# Binding the strand face of LolB

LolB is an outer-membrane lipoprotein, here from Comamonadaceae. The binding site lies across several of its strands and the neighboring loops.

Target sequence: MSAPLHHARRAVLLAGVLALSACALPPRTVQDADQGMWSGRLALQVEGEQAQSFSASFELRGSPERGELSLFTPLGATAAQLRWEPGTAWLRADGRERRYASIEDLSADATGTPLPLAALFDWLAGRAADVPGWQADLSRVADGRISARRSMPLPTAELRIVFAP

Starting minibinder, 85 residues: DEELERLKEEVKEYLRSSSRLDNYEFHVFNDIYFWYDEDGNSVFIFIEEGKLIAAFFIGNEVFEIAEIKNLDDLKYFLDKFLEAL

Here is the predicted structure of the unmutated complex.
């Protein structure tokens, strides 16, 4: 006897607004080892038959090798925390924690497509990054604005960032 | 609450039918409705703790967070937001 399997899984970044922040968190070591700290708002739009959009305030710390990205609800509660270090990454959301082999694996699971989180450190600093399939418009980075678009692989995606430069 | 969800849909329909937000893109994520323009200004509509909330952002900064009890509340805060841009 077989049960019907779930239909296509939606890659939904997160829905938690619950104040279950007492759940165990990974140690916060990013400040001790790494360089920049950025904050702002981001919007991600992924095209496709089931188009997906997401917007949140963010805090980004660390480096491509070891860092943390926190996402916040419009009211300022933590919606998700992403952390990575060599060989491992974590997503904490909905009172649950999931481990991944890399930040790339994490981002693909969370959003339905791999995001170039390592490149964010370059883009926020006003530096170009060679990311296959992505093109970033850094012409307004001095005004705290970045727009990046992925044309390949499909589905297309657009990432917009507003931050304090 | 059915009445609160109905108000949330009324607010959504008002904002989507209004020319006042023609330059905004409308999106939905986890029962949150939001409008976002090219400069990063945004409006969020969602239910929190039994209240319908509108949150308005100018760029990276919170402009206003308000409870919406009826459509007139929305119009009032939207007017304030648009005049501040």

All structures and binding changes here come from computational predictions of each variant's interface, not from measurements. Replacements are always in the binder, and each variant is compared with the template, the best design so far.

## Strand 2 and the binder's loops

What do Y to H at position 36 and N to L at position 60 do to binding?

Result: They weaken predicted binding. L60 extends the contact at the target's G40 to V162, F163 and A164, but H36 only grazes the target's A43 and R160, where tyrosine rests. The lost packing may outweigh the gain, or leucine may itself fit poorly.

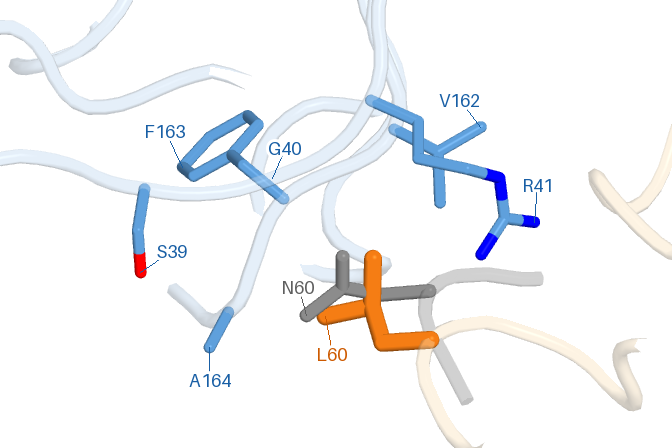
N to L at position 60 near target G40, V162 and F163, with the old side chain gray, the new one orange and target residues blue. Only one of the repeated predictions is pictured each time, with dashes for its possible hydrogen bonds; the text goes by what most predictions agree on, which may be fewer bonds.

Does the variant with D to L at position 39 bind more or less avidly than the template?

Result: Far less avidly, by prediction. D39 forms a salt bridge with the target's R140 and a backbone hydrogen bond to its R145. With leucine, no reliable pose emerges, probably because a nonpolar side chain cannot pair with arginine's charge.

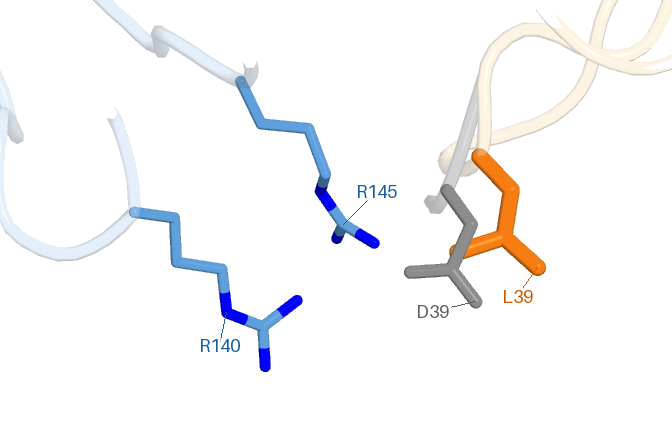
D to L at position 39, beside target R140 and R145.

Gain, loss or no change from N to A at position 60?

Result: A large predicted gain, and this variant becomes the template. Alanine keeps asparagine's contact with the target's G40 and adds its V162. A small nonpolar group appears to suit this glycine and valine surface better than a polar amide.

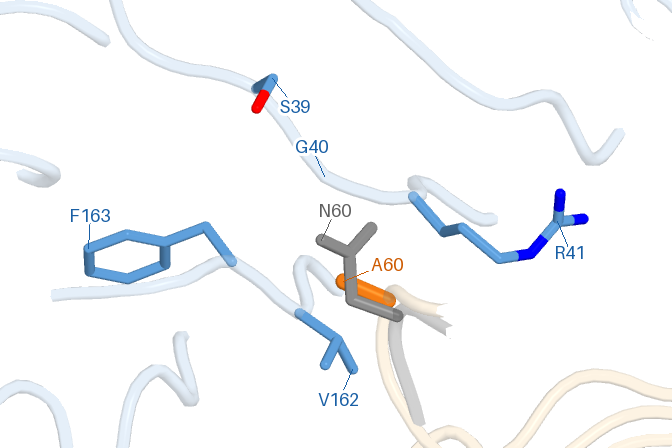
N to A at position 60, near target G40 and V162.

## The sheet facing the target's R41 and S55

What do F to E at position 57 and A to L at position 60 do to binding?

Result: They sharply weaken predicted binding, leaving the binder's placement uncertain. In the template, F57 lies against the target's R41 and P74, and A60 against its G40 and V162. Removing the ring, enlarging the alanine or both could be responsible.

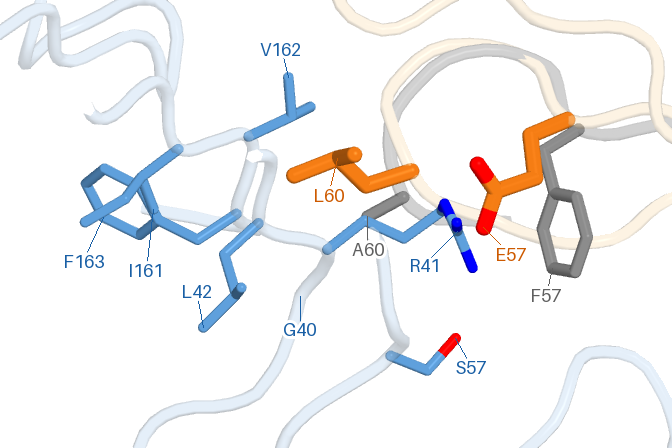
F to E at position 57 and A to L at position 60, overlaid on the template's pose near target G40, R41 and V162.

With F to Y at position 34 and Y to E at position 36, is binding more or less avid?

Result: About equally avid in the model, so the template stays. Y34 still packs against the target's F54 and S55, adding hydrogen bonds to its S53 and F54 backbone. E36 trades packing on the target's A43 and R160 for a salt bridge to its R41 and a hydrogen bond to its S55. The binder shifts and its H27 loses a hydrogen bond, so gains and losses may cancel.

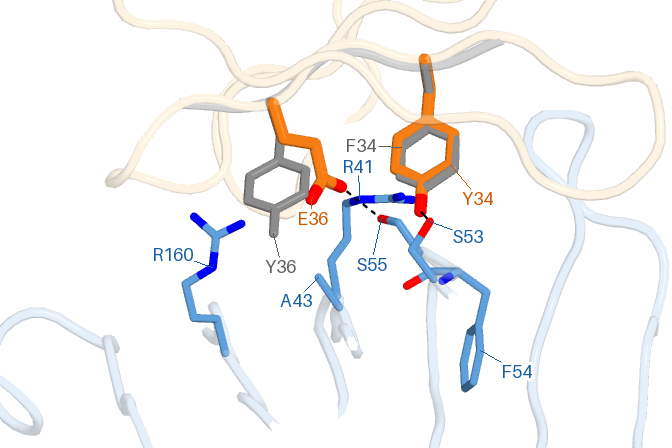
F to Y at position 34 and Y to E at position 36 near target R41, S53 and S55, with the old binder overlaid on the new pose.

Gain, loss or no change from S to D at position 42?

Result: No notable predicted change, and serine stays. It hardly reaches the target's R41, whereas aspartate forms a salt bridge there and a hydrogen bond to the target's S55. The cost of stripping water from charged groups may offset these bonds.

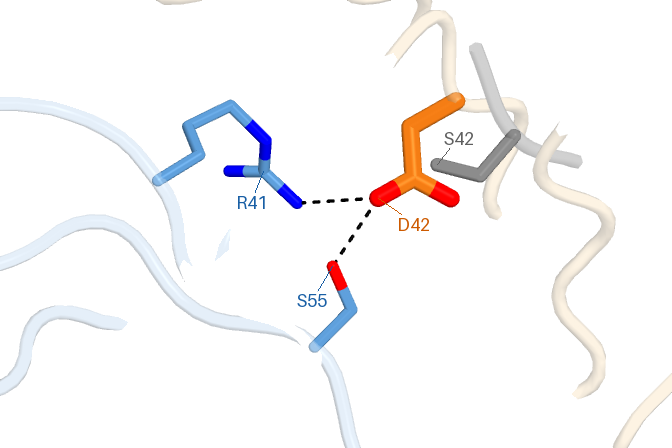
S to D at position 42, beside target R41 and S55.

## Strand 1 and the surface around the target's F54 and P74

What do H to Y at position 27 and D to Y at position 31 do to binding?

Result: They greatly weaken modelled binding. H27 packs against the target's Q45 and S53 and hydrogen-bonds to the latter, while Y27 only brushes the surface. Y31 reaches the target's P74, where aspartate has no lasting contact, but the binder shifts and its F34 loses its packing. Either replacement could drive that shift.

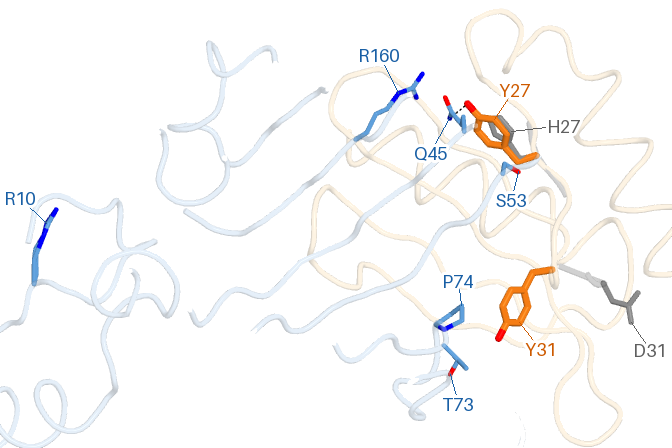
H to Y at position 27 and D to Y at position 31, near target Q45, S53 and P74.

Does F to Y at position 29 make binding more or less avid?

Result: Predicted binding is about the same, and the template stands. Both rings rest on the target's S53 and F54, so the hydroxyl seems to add little.

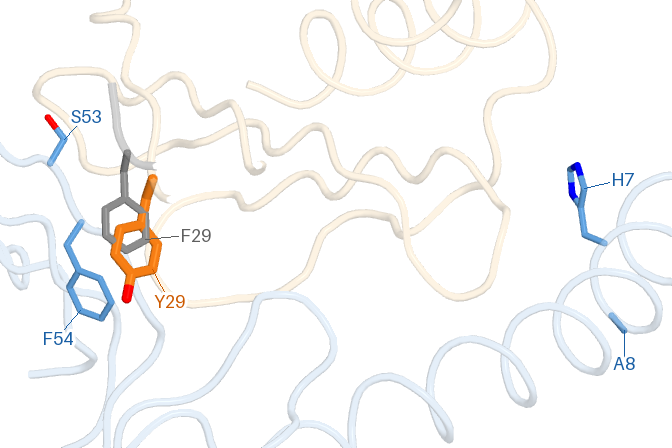
F to Y at position 29, beside target S53 and F54.

Gain, loss or no change from E to N at position 25 and F to Y at position 46?

Result: A large predicted loss, with no dependable pose. Neutral asparagine cannot reproduce E25's salt bridge to the target's R160, and tyrosine adds a polar group where F46 meets the target's nonpolar P74 and L75. Either could be costly.

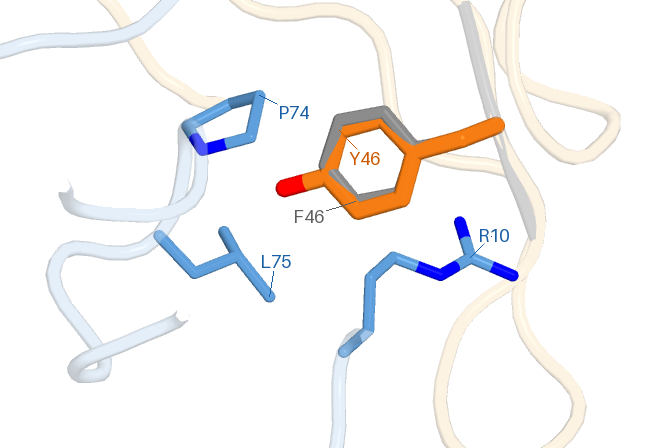
F to Y at position 46, overlaid on the template's pose near target P74 and L75.

What do F to Y at position 29 and F to Y at position 77 do to binding?

Result: Nothing notable; predicted binding holds steady, and neither is kept. Y29 again preserves the contacts with the target's S53 and F54. Position 77, in helix 2, has no consistent target contact with either ring.

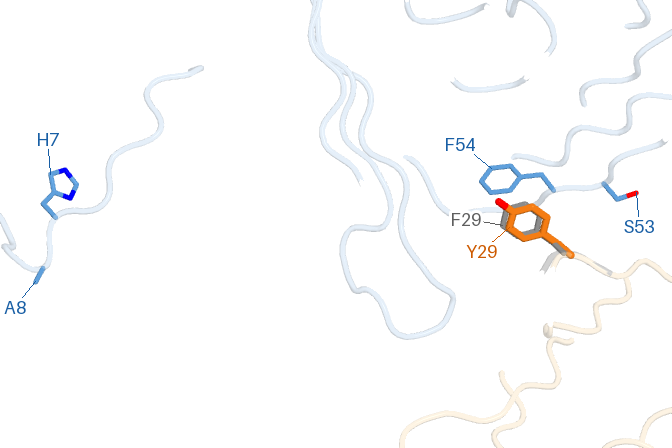
F to Y at position 29, with target S53 and F54 alongside.

Is binding more or less avid with F to L at position 29 and F to V at position 57?

Result: Much less avid in the prediction, which cannot place the binder reliably. F29 covers the target's S53 and F54, and F57 its R41 and P74. Both replacements are nonpolar, suggesting that ring size or shape matters at one position at least.

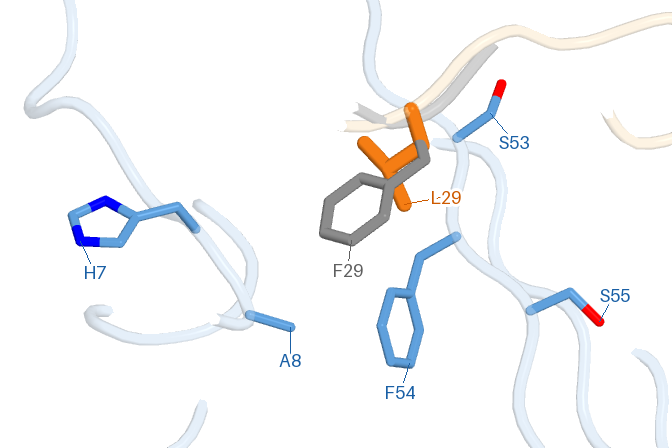
F to L at position 29, overlaid on the template's pose near target S53 and F54.

## Strands 3 and 4 and their neighbors

Gain, loss or no change from G to L at position 40 and F to L at position 46?

Result: A predicted gain, and both replacements enter the template. Glycine scarcely meets the target's V162, whereas L40 nestles among its L42, A43, R160, I161 and V162. In a shifted pose, the binder's L40 and G59 make backbone hydrogen bonds to the target's R41, and binder S42 bonds to it too. L46 keeps the target's L75 but loses its P74. The new packing at position 40 is a plausible cause, although neither replacement is tested alone.

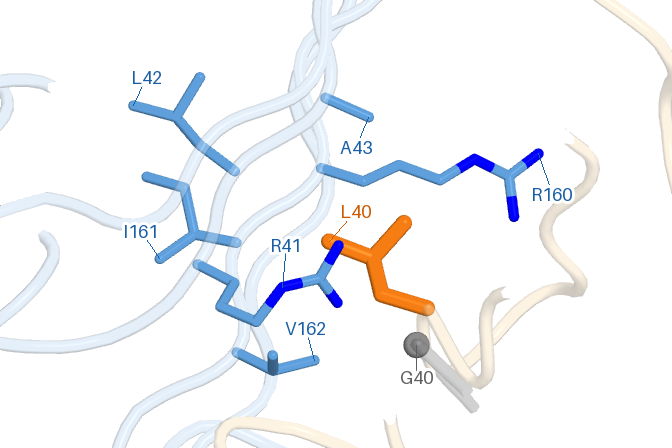
G to L at position 40, among target L42, A43, R160, I161 and V162.

What do E to Y at position 48 and F to Y at position 57 do to binding?

Result: Predicted binding holds steady, and the template is unchanged. Y48 touches the target's L75 as glutamate does. Y57 retains the ring's contacts with the target's R41 and P74 and adds a hydrogen bond to that proline's backbone, with no evident benefit.

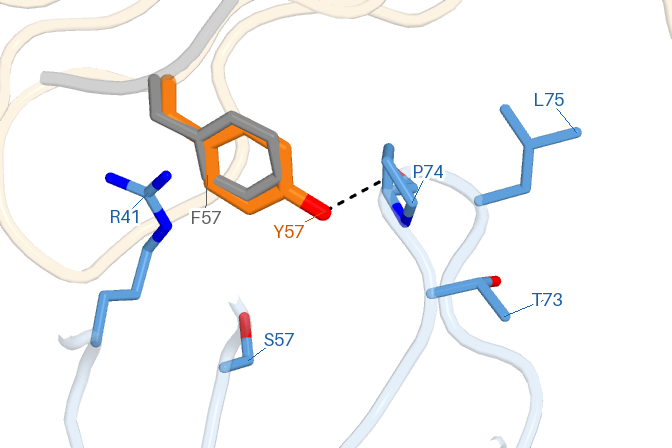
F to Y at position 57, near target R41 and P74.

Does the variant with F to L at position 34 and L to E at position 40 bind more or less avidly?

Result: Far less avidly, as modelled. The pose shifts, and L34 only skims the target's S55, whereas the ring spans its S53, F54 and S55. E40 gains a salt bridge to the target's R160 but gives up leucine's backbone hydrogen bond and much of its packing. The charge pair apparently cannot make up for the losses at both positions.

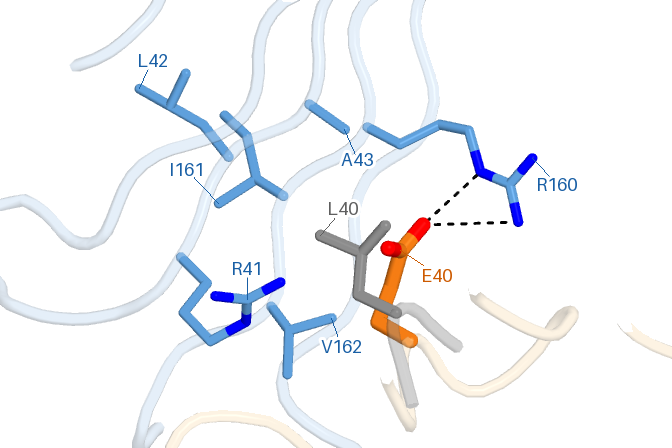
L to E at position 40, near target R41, R160 and V162.

Gain, loss or no change from F to E at position 44 and F to H at position 57?

Result: A large computed loss. F44 packs against the target's S55 and P74; E44 still touches the proline, hydrogen-bonds to the serine and forms a salt bridge with the target's R41. H57 keeps that arginine but loses the proline. Polar contacts seem a poor exchange for this pair of nonpolar rings.

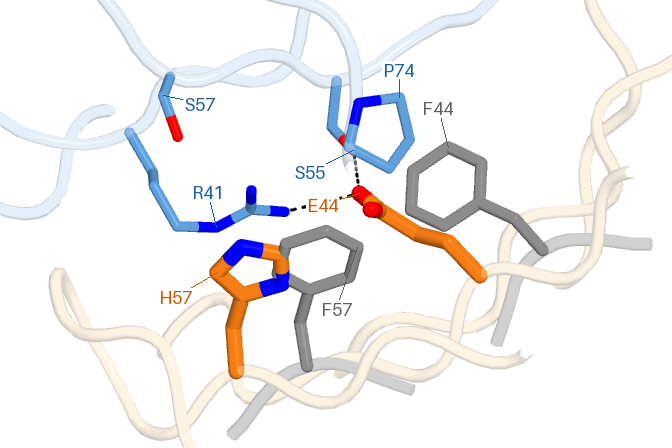
F to E at position 44 and F to H at position 57, near target R41, S55 and P74.

What do D to E at position 39 and L to K at position 40 do to binding?

Result: They severely weaken predicted binding, and no trustworthy pose remains. Glutamate's extra length may upset the template's salt bridges from D39 to the target's R140 and R145. Lysine puts a positive charge where L40 packs beside the target's R160, which may repel it.

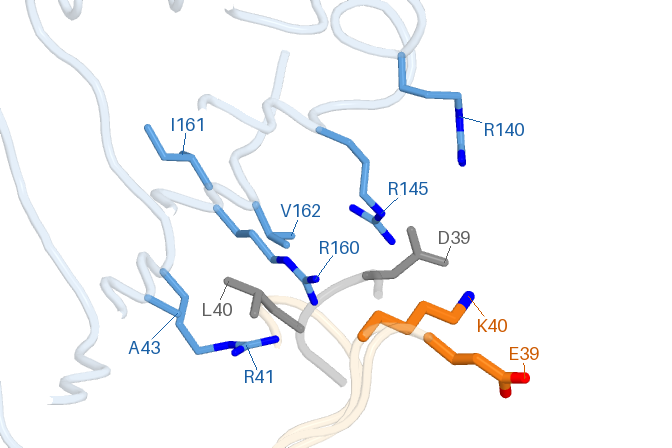
D to E at position 39 and L to K at position 40, near target R140, R145 and R160.

Is binding more or less avid with E to F at position 25 and F to D at position 57?

Result: Much less avid, by prediction. F25 exchanges the salt bridge to the target's R160 for packing on its Q45 and R160. D57 gains a salt bridge to the target's R41 but leaves its P74. The binder shifts, and its H27 and F34 lose contacts with the target's S53; either replacement could be the cause.

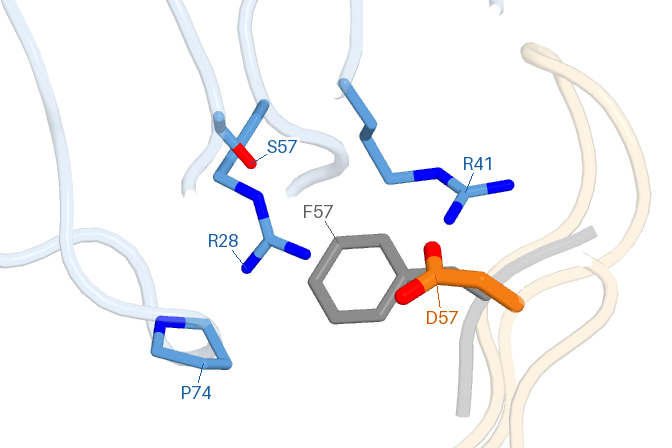
F to D at position 57, near target R41 and P74.

## The whole interface

The best design overall carries G to L at position 40, F to L at position 46 and N to A at position 60. It is predicted to bind far better than the start, with a confidently modelled interface.

Final sequence: DEELERLKEEVKEYLRSSSRLDNYEFHVFNDIYFWYDEDLNSVFILIEEGKLIAAFFIGAEVFEIAEIKNLDDLKYFLDKFLEAL

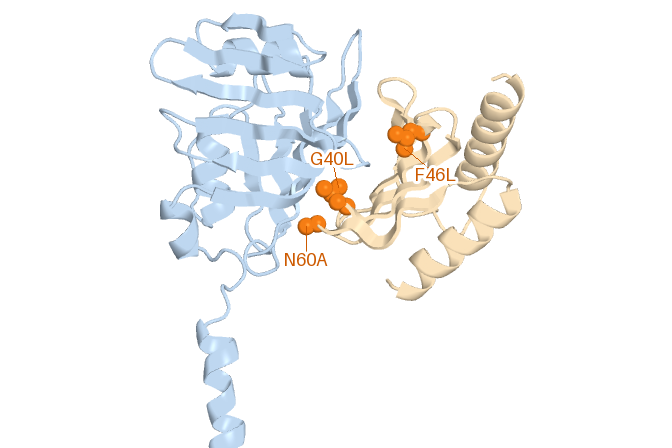
The final complex, with the target pale blue, the binder pale orange and side chains that differ from the start as orange spheres.

The predictions favor a binder sheet with aromatic rings at positions 29 and 34 over the target's F54 region, and at 44 and 57 around its P74. Tyrosine is tolerated at 29, 34 and 57. They also favor a small alanine at 60 and, as a pair, leucines at 40 and 46, against the target's V162 and L75 respectively. Around this packing, the best design keeps acidic D39 facing the target's R140 and R145, E25 facing its R160, and H27 hydrogen-bonded to its S53.

The predictions argue against leucine at 39 and, from paired replacements only, against a charge at 40, losing the acid at 25, or swapping the central phenylalanines for smaller or charged side chains. Although this site is rich in arginine, no variant that introduces an acidic side chain to pair with one improves predicted binding.